# Reading the interface between a minibinder and YaaA

The starting design is a 68-residue minibinder whose three helices all touch its target, the peroxide stress protein YaaA from Gammaproteobacteria. Every structure and effect described here rests on a computed prediction of the interface, with nothing measured.

Target sequence: MKIVIQCAGTKHNCGSFVNDKGKEVVFVAQPTLCEDSEFYSFQKPDDLTSNGKSWRDKLFDYNLNEYNTNPLNFLKAYELYRPSAYKKLIDFLGEENVYILSAGWGLVRSDYLLPGYDITFSGSAEKSKRRKQSDKYKDFVFLEEDYSGELYFLGGKDYQKLFVKLTNHIPAKRTLIYNSEKPSSFKGIETISYKVKQKTNWHYTCVDSIITGSFVL

Starting binder sequence: NYYVQRFLEIMEAAERHGVTPPALRRVLRKLQRIVATADFDDREELARIFRRFEAEILAEIFRAQRAR

Predicted complex (target, then binder):
Amino acid sequence: MKIVIQCAGTKHNCGSFVNDKGKEVVFVAQPTLCEDSEFYSFQKPDDLTSNGKSWRDKLFDYNLNEYNTNPLNFLKAYELYRPSAYKKLIDFLGEENVYILSAGWGLVRSDYLLPGYDITFSGSAEKSKRRKQSDKYKDFVFLEEDYSGELYFLGGKDYQKLFVKLTNHIPAKRTLIYNSEKPSSFKGIETISYKVKQKTNWHYTCVDSIITGSFVL
Amino acid sequence: NYYVQRFLEIMEAAERHGVTPPALRRVLRKLQRIVATADFDDREELARIFRRFEAEILAEIFRAQRAR
Repeated sequence: MKIVIQCAGTKHNCGSFVNDKGKEVVFVAQPTLCEDSEFYSFQKPDDLTSNGKSWRDKLFDYNLNEYNTNPLNFLKAYELYRPSAYKKLIDFLGEENVYILSAGWGLVRSDYLLPGYDITFSGSAEKSKRRKQSDKYKDFVFLEEDYSGELYFLGGKDYQKLFVKLTNHIPAKRTLIYNSEKPSSFKGIETISYKVKQKTNWHYTCVDSIITGSFVL
Repeated sequence: NYYVQRFLEIMEAAERHGVTPPALRRVLRKLQRIVATADFDDREELARIFRRFEAEILAEIFRAQRAR
């Protein structure tokens, strides 16, 4: 089986791209809402660099060509987020069976190198960080076309539509894990409730319950 | 065009990572089914197809690295 877990808002310090003017690239959802900076270039993942290649395609090339040396000090996706649940899940399932659903990048394997970024679907975040459901990104979909096993989504309601969109072409048996807010009905997708009294971070508690066997998938 | 240049660069990188010609042909066969129904004038659909190609290539790179 494979598990997709949503990204977290809290991240460790991580390396960045530098643009052709020497500015550090900061990925946000709405760069036009950011003030001009001497030190930072605010960009979307799909914005074009000065040579016409998008930042997203530069990131793909970085992972192809510089993964082992990692000169910009990017982090593996599962290491980028501060909650300990990501490392615990990797230790339990292995890197190849855990995927991150990133609001900036899409569906990536847990060991994919990412730069720092400030993009979320959360409605409580600053406007410059908020990706709307209607925002069209060229999201990664790093799950194989023919995967037909069990695929679980562990994340909040704001990420569910993106998970469904990015996996609709895959013959996996898909299940949404939820706490209190029942998901919308999605054709051919099952739901399972994981109920705990806490409203926030319930998906990290769910990781612990999966590992101990107290929540059976 | 842009995606053709990207495709060629990625195929070359896959070979450098030890992906064999038979493995590359398997990726191309998967893509032929997808491309056969694609609307090449739809830039969003092109981007989605390209992301699916990237996913298959990364999987083959990973397999090639594990085989060492």

Binder helix 1 lies along the target helix that carries Asp57, Phe60, Asp61, Leu64 and Asn65, while helix 2 reaches target Glu145 and Asp146. Helix 3 supplies most of the interface, covering target Phe60 and following the target loop from Lys136 to Glu145. Salt bridges surround a hydrophobic centre, where binder Leu58 meets target Phe60 and Phe142.

## The hydrophobic centre and its edges

Step 1 makes His17→Ala and Ala55→Glu in the binder, and the result is a far poorer predicted binder. His17 hydrogen-bonds to the backbone of target Leu64, which alanine's side chain cannot do, and Ala55 rests against target Phe142, an awkward neighbour for a carboxylate. The variant cannot be placed reliably, so these reasons are inferences. The starting sequence remains the working design, on which the next changes are made.

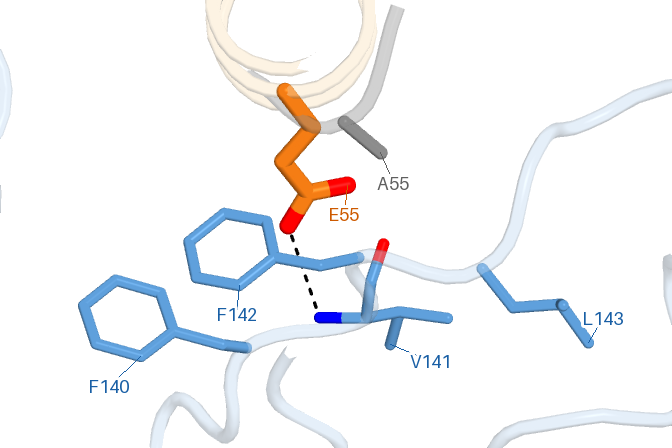
Ala55→Glu beside target Phe140, Val141, Phe142 and Leu143, with the old side chain gray, the new one orange and target residues blue. Each close-up shows one of several predicted models, with close polar atoms joined by dashes; the text goes by what most predictions agree on, which may be fewer bonds.

Step 2, Ala13→Pro with Glu44→Met, is predicted to be strongly deleterious and is dropped. Ala13 only grazes target Leu64 and Asn65, but proline could distort helix 1. Methionine cannot keep the salt bridge from Glu44 to target Lys136. No dependable pose emerges to test either explanation.

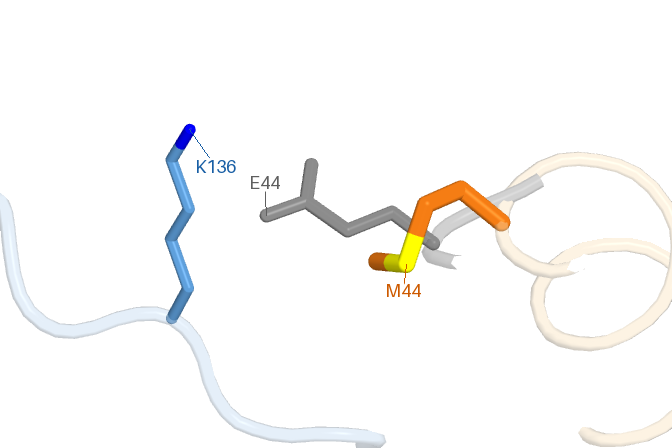
Glu44→Met near target Lys136, with the variant laid onto the earlier design's pose.

Step 3 combines Ala55→Arg and Phe62→Leu, which are expected to reduce affinity greatly. Arginine may crowd target Phe142 where a methyl group fits, and leucine gives up the aromatic ring that lies against target Arg109. The new arrangement is uncertain, and neither change is kept.

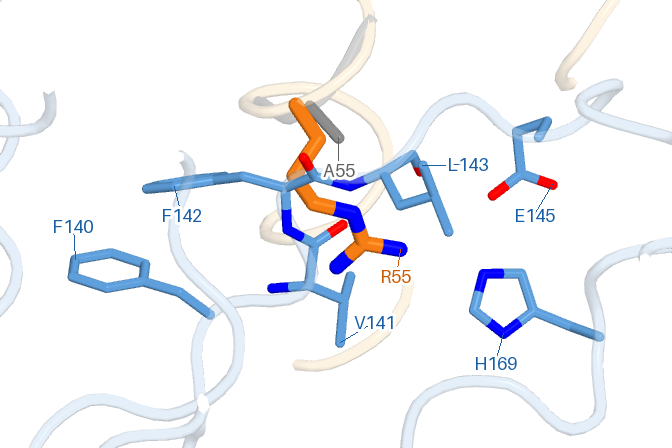
Ala55→Arg near target Phe142, Glu145 and His169, with the variant superimposed on the earlier pose.

## Around target Asp57 and the neighbouring loop

With Arg51→Phe and Glu54→Arg, step 4 is predicted to bind much worse. Arg51 forms a salt bridge with target Asp57, hydrogen-bonds to the backbone of target Lys138, and leans on target Arg56, Asp139 and Phe140. Phenylalanine can make neither polar contact. Glu54 touches target Phe60 and sits near the similarly charged Asp57, so reversing its charge looks attractive, yet the pair yields no trustworthy pose and is discarded.

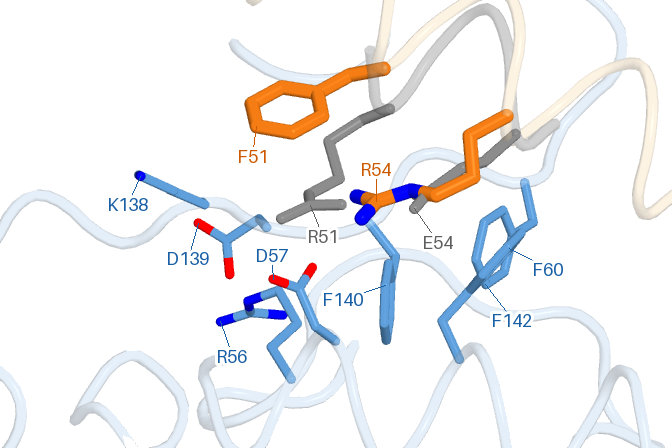
Arg51→Phe and Glu54→Arg among target Arg56, Asp57, Phe60 and Phe140.

Step 5 brings Arg51→Tyr and Arg63→Val, giving a much poorer predicted binder. The two arginines form salt bridges with target Asp57 and Glu144, respectively. Removing both positive charges from an acidic surface is a plausible cause, although the variant's own contacts are unresolved. The working design stays as it is.

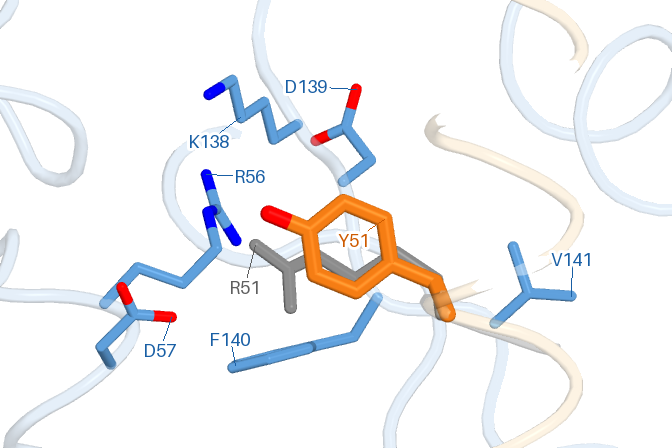
Arg51→Tyr beside target Arg56, Asp57 and Lys138 through Val141.

In step 6, Glu54→Gln and Arg63→Lys are expected to reduce affinity sharply, and are set aside. Both look mild: glutamine removes a negative charge near target Asp57, and lysine could still pair with target Glu144. The old contacts do not explain the loss, and the new ones cannot be assigned with confidence.

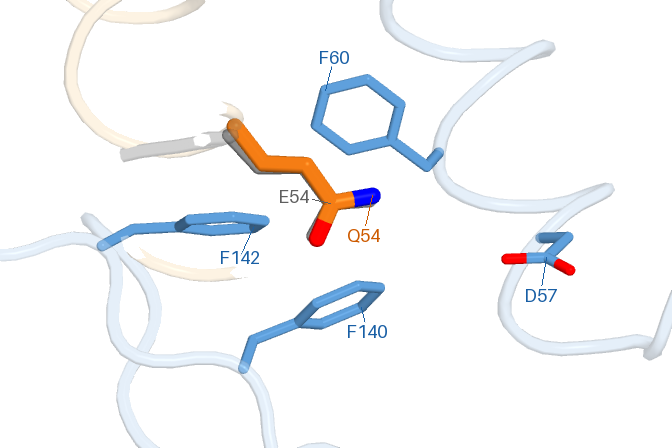
Glu54→Gln near target Asp57, Phe60, Phe140 and Phe142.

Step 7 pairs Arg51→Asn with Glu54→Lys and is predicted to be highly deleterious. Asn51 merely brushes target Asp139, giving up arginine's network, while Lys54 keeps the contact with target Phe60. Elsewhere, binder Ile34 and Glu44 lose their packing against target Glu145 and Lys136. New contacts with target Leu64 and Tyr67 apparently do not compensate, and the pair is dropped.

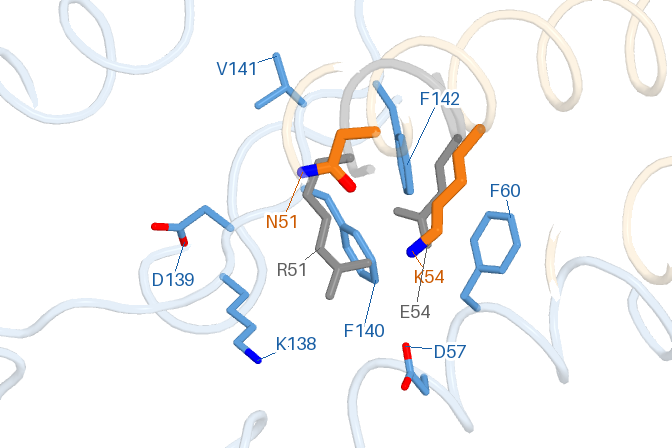
Arg51→Asn and Glu54→Lys facing target Asp57, Phe60 and Lys138 through Phe142.

Step 8 introduces Arg6→Lys and Ala55→Met, and the variant is predicted to bind far worse. Lys6 retains the salt bridge to target Asp61 but no longer rests on Asp57. Met55 reaches target Phe60 as well as Phe142. The binder shifts, losing the hydrogen bond from its Tyr2 to target Asp57 and the contact from its Ile10 to target Phe60. Methionine's bulk may be displacing it, though neither change is tested alone. Neither is retained.

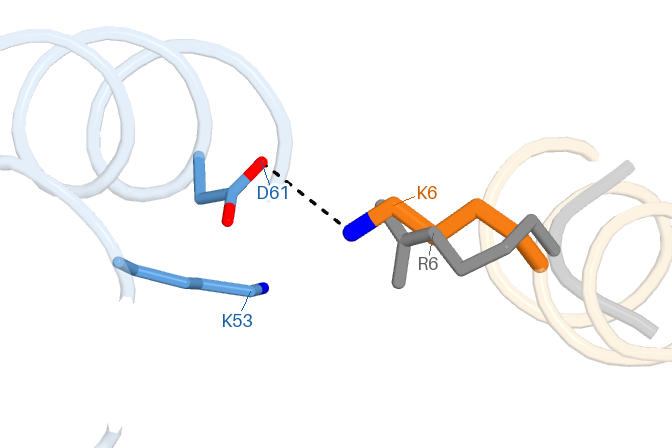
Arg6→Lys near target Lys53 and Asp61, with the old binder laid onto the new pose.

Arg51→Asn returns in step 9, now with Glu56→His, and a large reduction in affinity is expected. Asn51 hydrogen-bonds to the backbone of target Lys138 and Asp139 but lacks the bridge to Asp57. His56 still hydrogen-bonds to target Glu145 and removes a negative charge from an acidic patch. However, binder Ile34 and Ala59 lose their packing against target Glu145 and Glu144, which may outweigh that relief. The working design is unchanged.

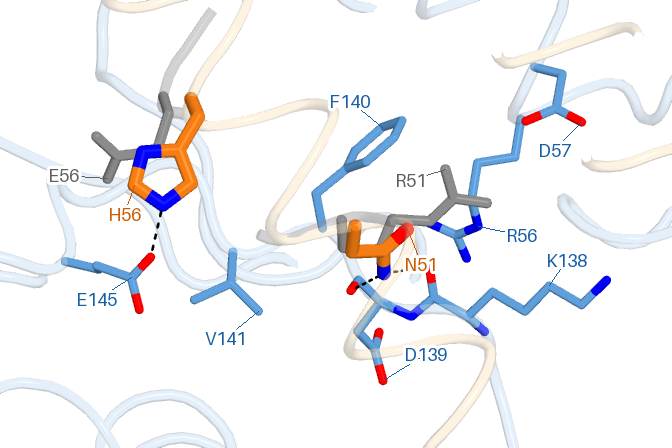
Arg51→Asn and Glu56→His with target Asp57, Lys138, Asp139 and Glu145.

## Helix 1 at target Leu64, and contacts along the loop

Step 10, His17→Asn with Arg51→Leu, produces a far poorer predicted binder and is not kept. The shorter Asn17 scarcely reaches target Leu64 and loses the backbone hydrogen bond. Leu51 lies against target Lys138 and Phe140 without arginine's polar contacts, and binder Glu44 and Ala47 lose packing on the same loop. Two separate footholds seem to loosen together.

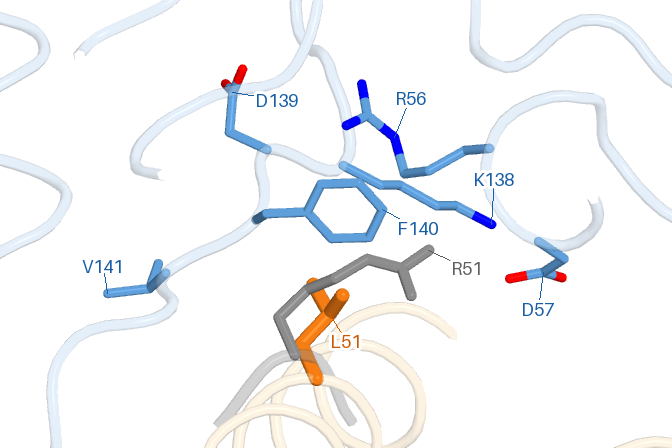
Arg51→Leu near target Asp57, Lys138 and Phe140.

In step 11, Ala13→Tyr and Phe62→Leu are predicted to be severely deleterious. Tyrosine may be too large for the space beside target Leu64 and Asn65, and the ring against target Arg109 is again removed. With no reliable pose, and Phe62→Leu shared with step 3, tyrosine cannot be singled out. Both changes are dropped.

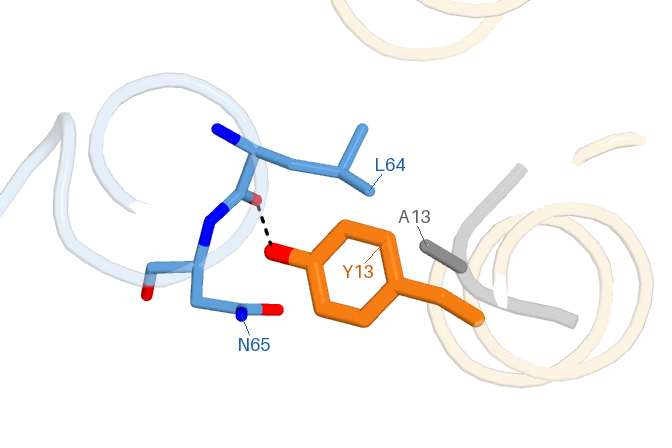
Ala13→Tyr beside target Leu64 and Asn65.

Step 12 makes His17→Gln and Arg48→Leu, and this variant is a better predicted binder. Glutamine, one carbon longer than asparagine, preserves the hydrogen bond to the backbone of target Leu64. Arg48 has no consistent partner on the target, whereas Leu48 settles against target Val141. Binder Ile10 and Ile61 also gain contact with target Leu64, and binder Phe62 with target Tyr67. Broader hydrophobic packing probably helps, but the credit belongs to the pair, and both enter the working design.

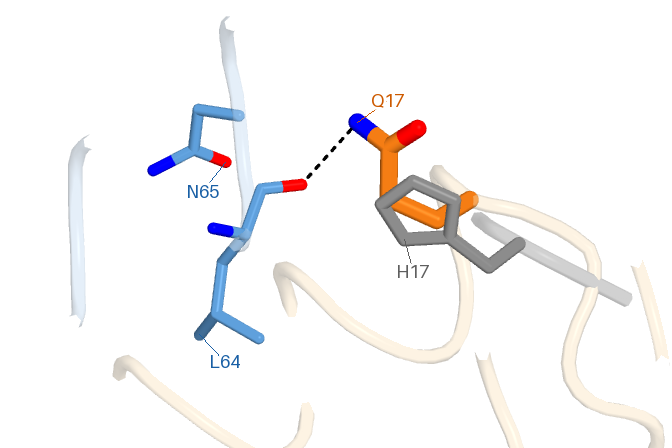
His17→Gln next to target Leu64 and Asn65.

Step 13 adds Ile10→Val and Ile34→His, which are expected to reduce affinity greatly relative to the new working design. Val10 still meets target Phe60 and Leu64. His34, unlike isoleucine, hardly contacts target Glu145, which also loses its salt bridge with binder Arg52 and its packing with binder Arg52 and Glu56. This points to the Glu145 region as the likely trouble, without clearing valine. Neither change carries forward.

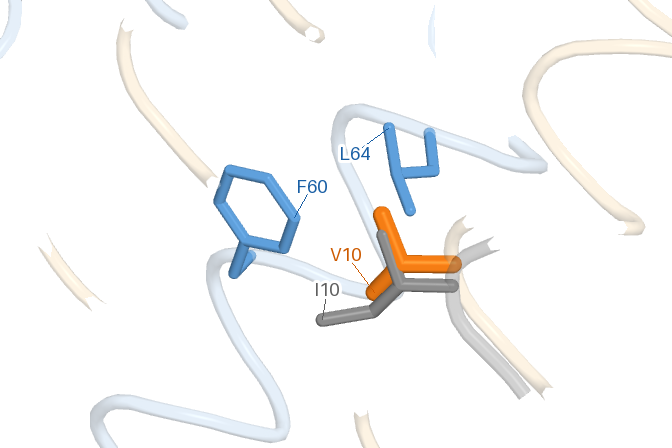
Ile10→Val facing target Phe60 and Leu64.

## Helix 3 from target Val141 to Asp111

With Leu48→Phe and Ala55→Met, step 14 is predicted to bind much worse and is discarded. Phe48 contacts target Glu145 instead of Val141, while Met55 stays on target Phe142. The binder moves, breaking the hydrogen bond from its Tyr2 to target Asp57 and the salt bridge from its Glu9 to target Lys53. Both Met55 variants shift, which suggests that this position has little spare room.

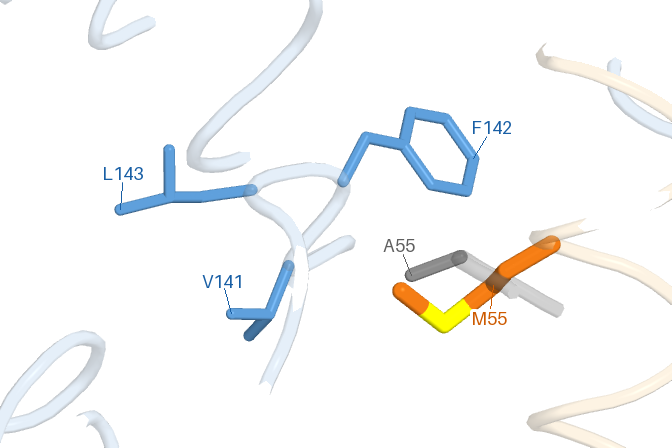
Ala55→Met beside target Val141, Phe142 and Leu143.

Step 15 combines Arg51→Ser with Phe62→Arg and is predicted to be beneficial, so both changes are kept. Ser51 exchanges arginine's network for a hydrogen bond to the backbone of target Val141, and binder Glu54 gains contact with target Phe142. Where Phe62 lies against target Tyr67, Arg109 and Asp111, Arg62 forms a salt bridge with Asp111 and stays against Arg109 despite their like charges. Serine may fit closer to the loop than the larger replacements do, or the new bridge may pay for losing Arg51. The paired changes leave this open.

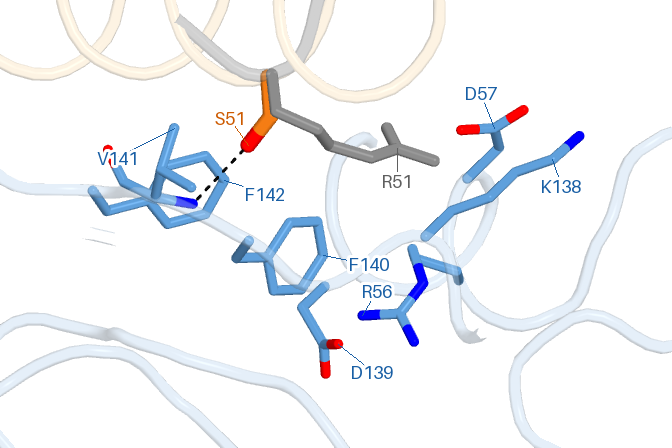
Arg51→Ser near target Asp57, Phe140, Val141 and Phe142.

## The interface as a whole

The best predicted binder overall comes from step 15 and carries His17→Gln, Arg48→Leu, Arg51→Ser and Phe62→Arg.

Its sequence: NYYVQRFLEIMEAAERQGVTPPALRRVLRKLQRIVATADFDDREELALIFSRFEAEILAEIRRAQRAR

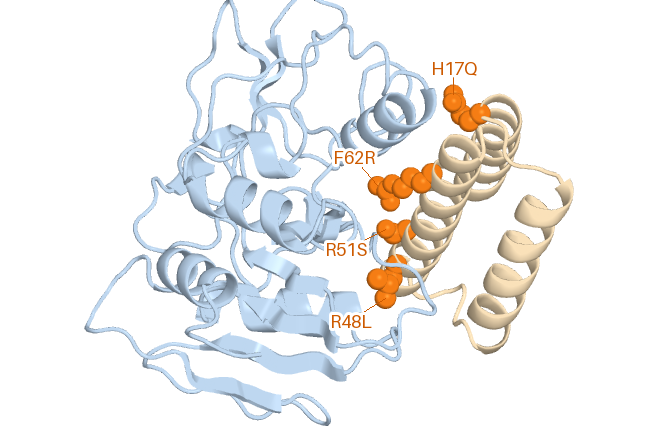
The whole final complex, with the target pale blue, the binder pale orange and side chains that differ from the start shown as orange spheres.

The predictions favor a hydrophobic centre in which binder Ile10, Ala13, Ala55, Leu58 and Ile61 cover target Phe60, Leu64 and Phe142. Around it, they favor positive side chains facing the target's acids: binder Arg6 at Asp57 and Asp61, Lys30 at Asp146, Arg52 at Glu145, Arg62 at Asp111 and Arg63 at Glu144.

Because every step changes two residues, preferences at single positions are inferences. Binder position 17 appears to need a hydrogen-bonding side chain long enough to reach the target backbone, and position 34 a hydrophobic one. Leucine is favored at 48 alongside Gln17, although its contact with target Val141 does not persist in the final complex. Position 51 suits arginine, or serine when accompanied by Arg62.

The predictions argue against bulk or charge at binder position 55, proline or a large ring at 13, leucine at 62, and aromatic residues, leucine or asparagine at 51. They also advise caution about removing apparent charge conflicts, since every variant that replaces binder Glu54 or Glu56 is predicted to bind far worse.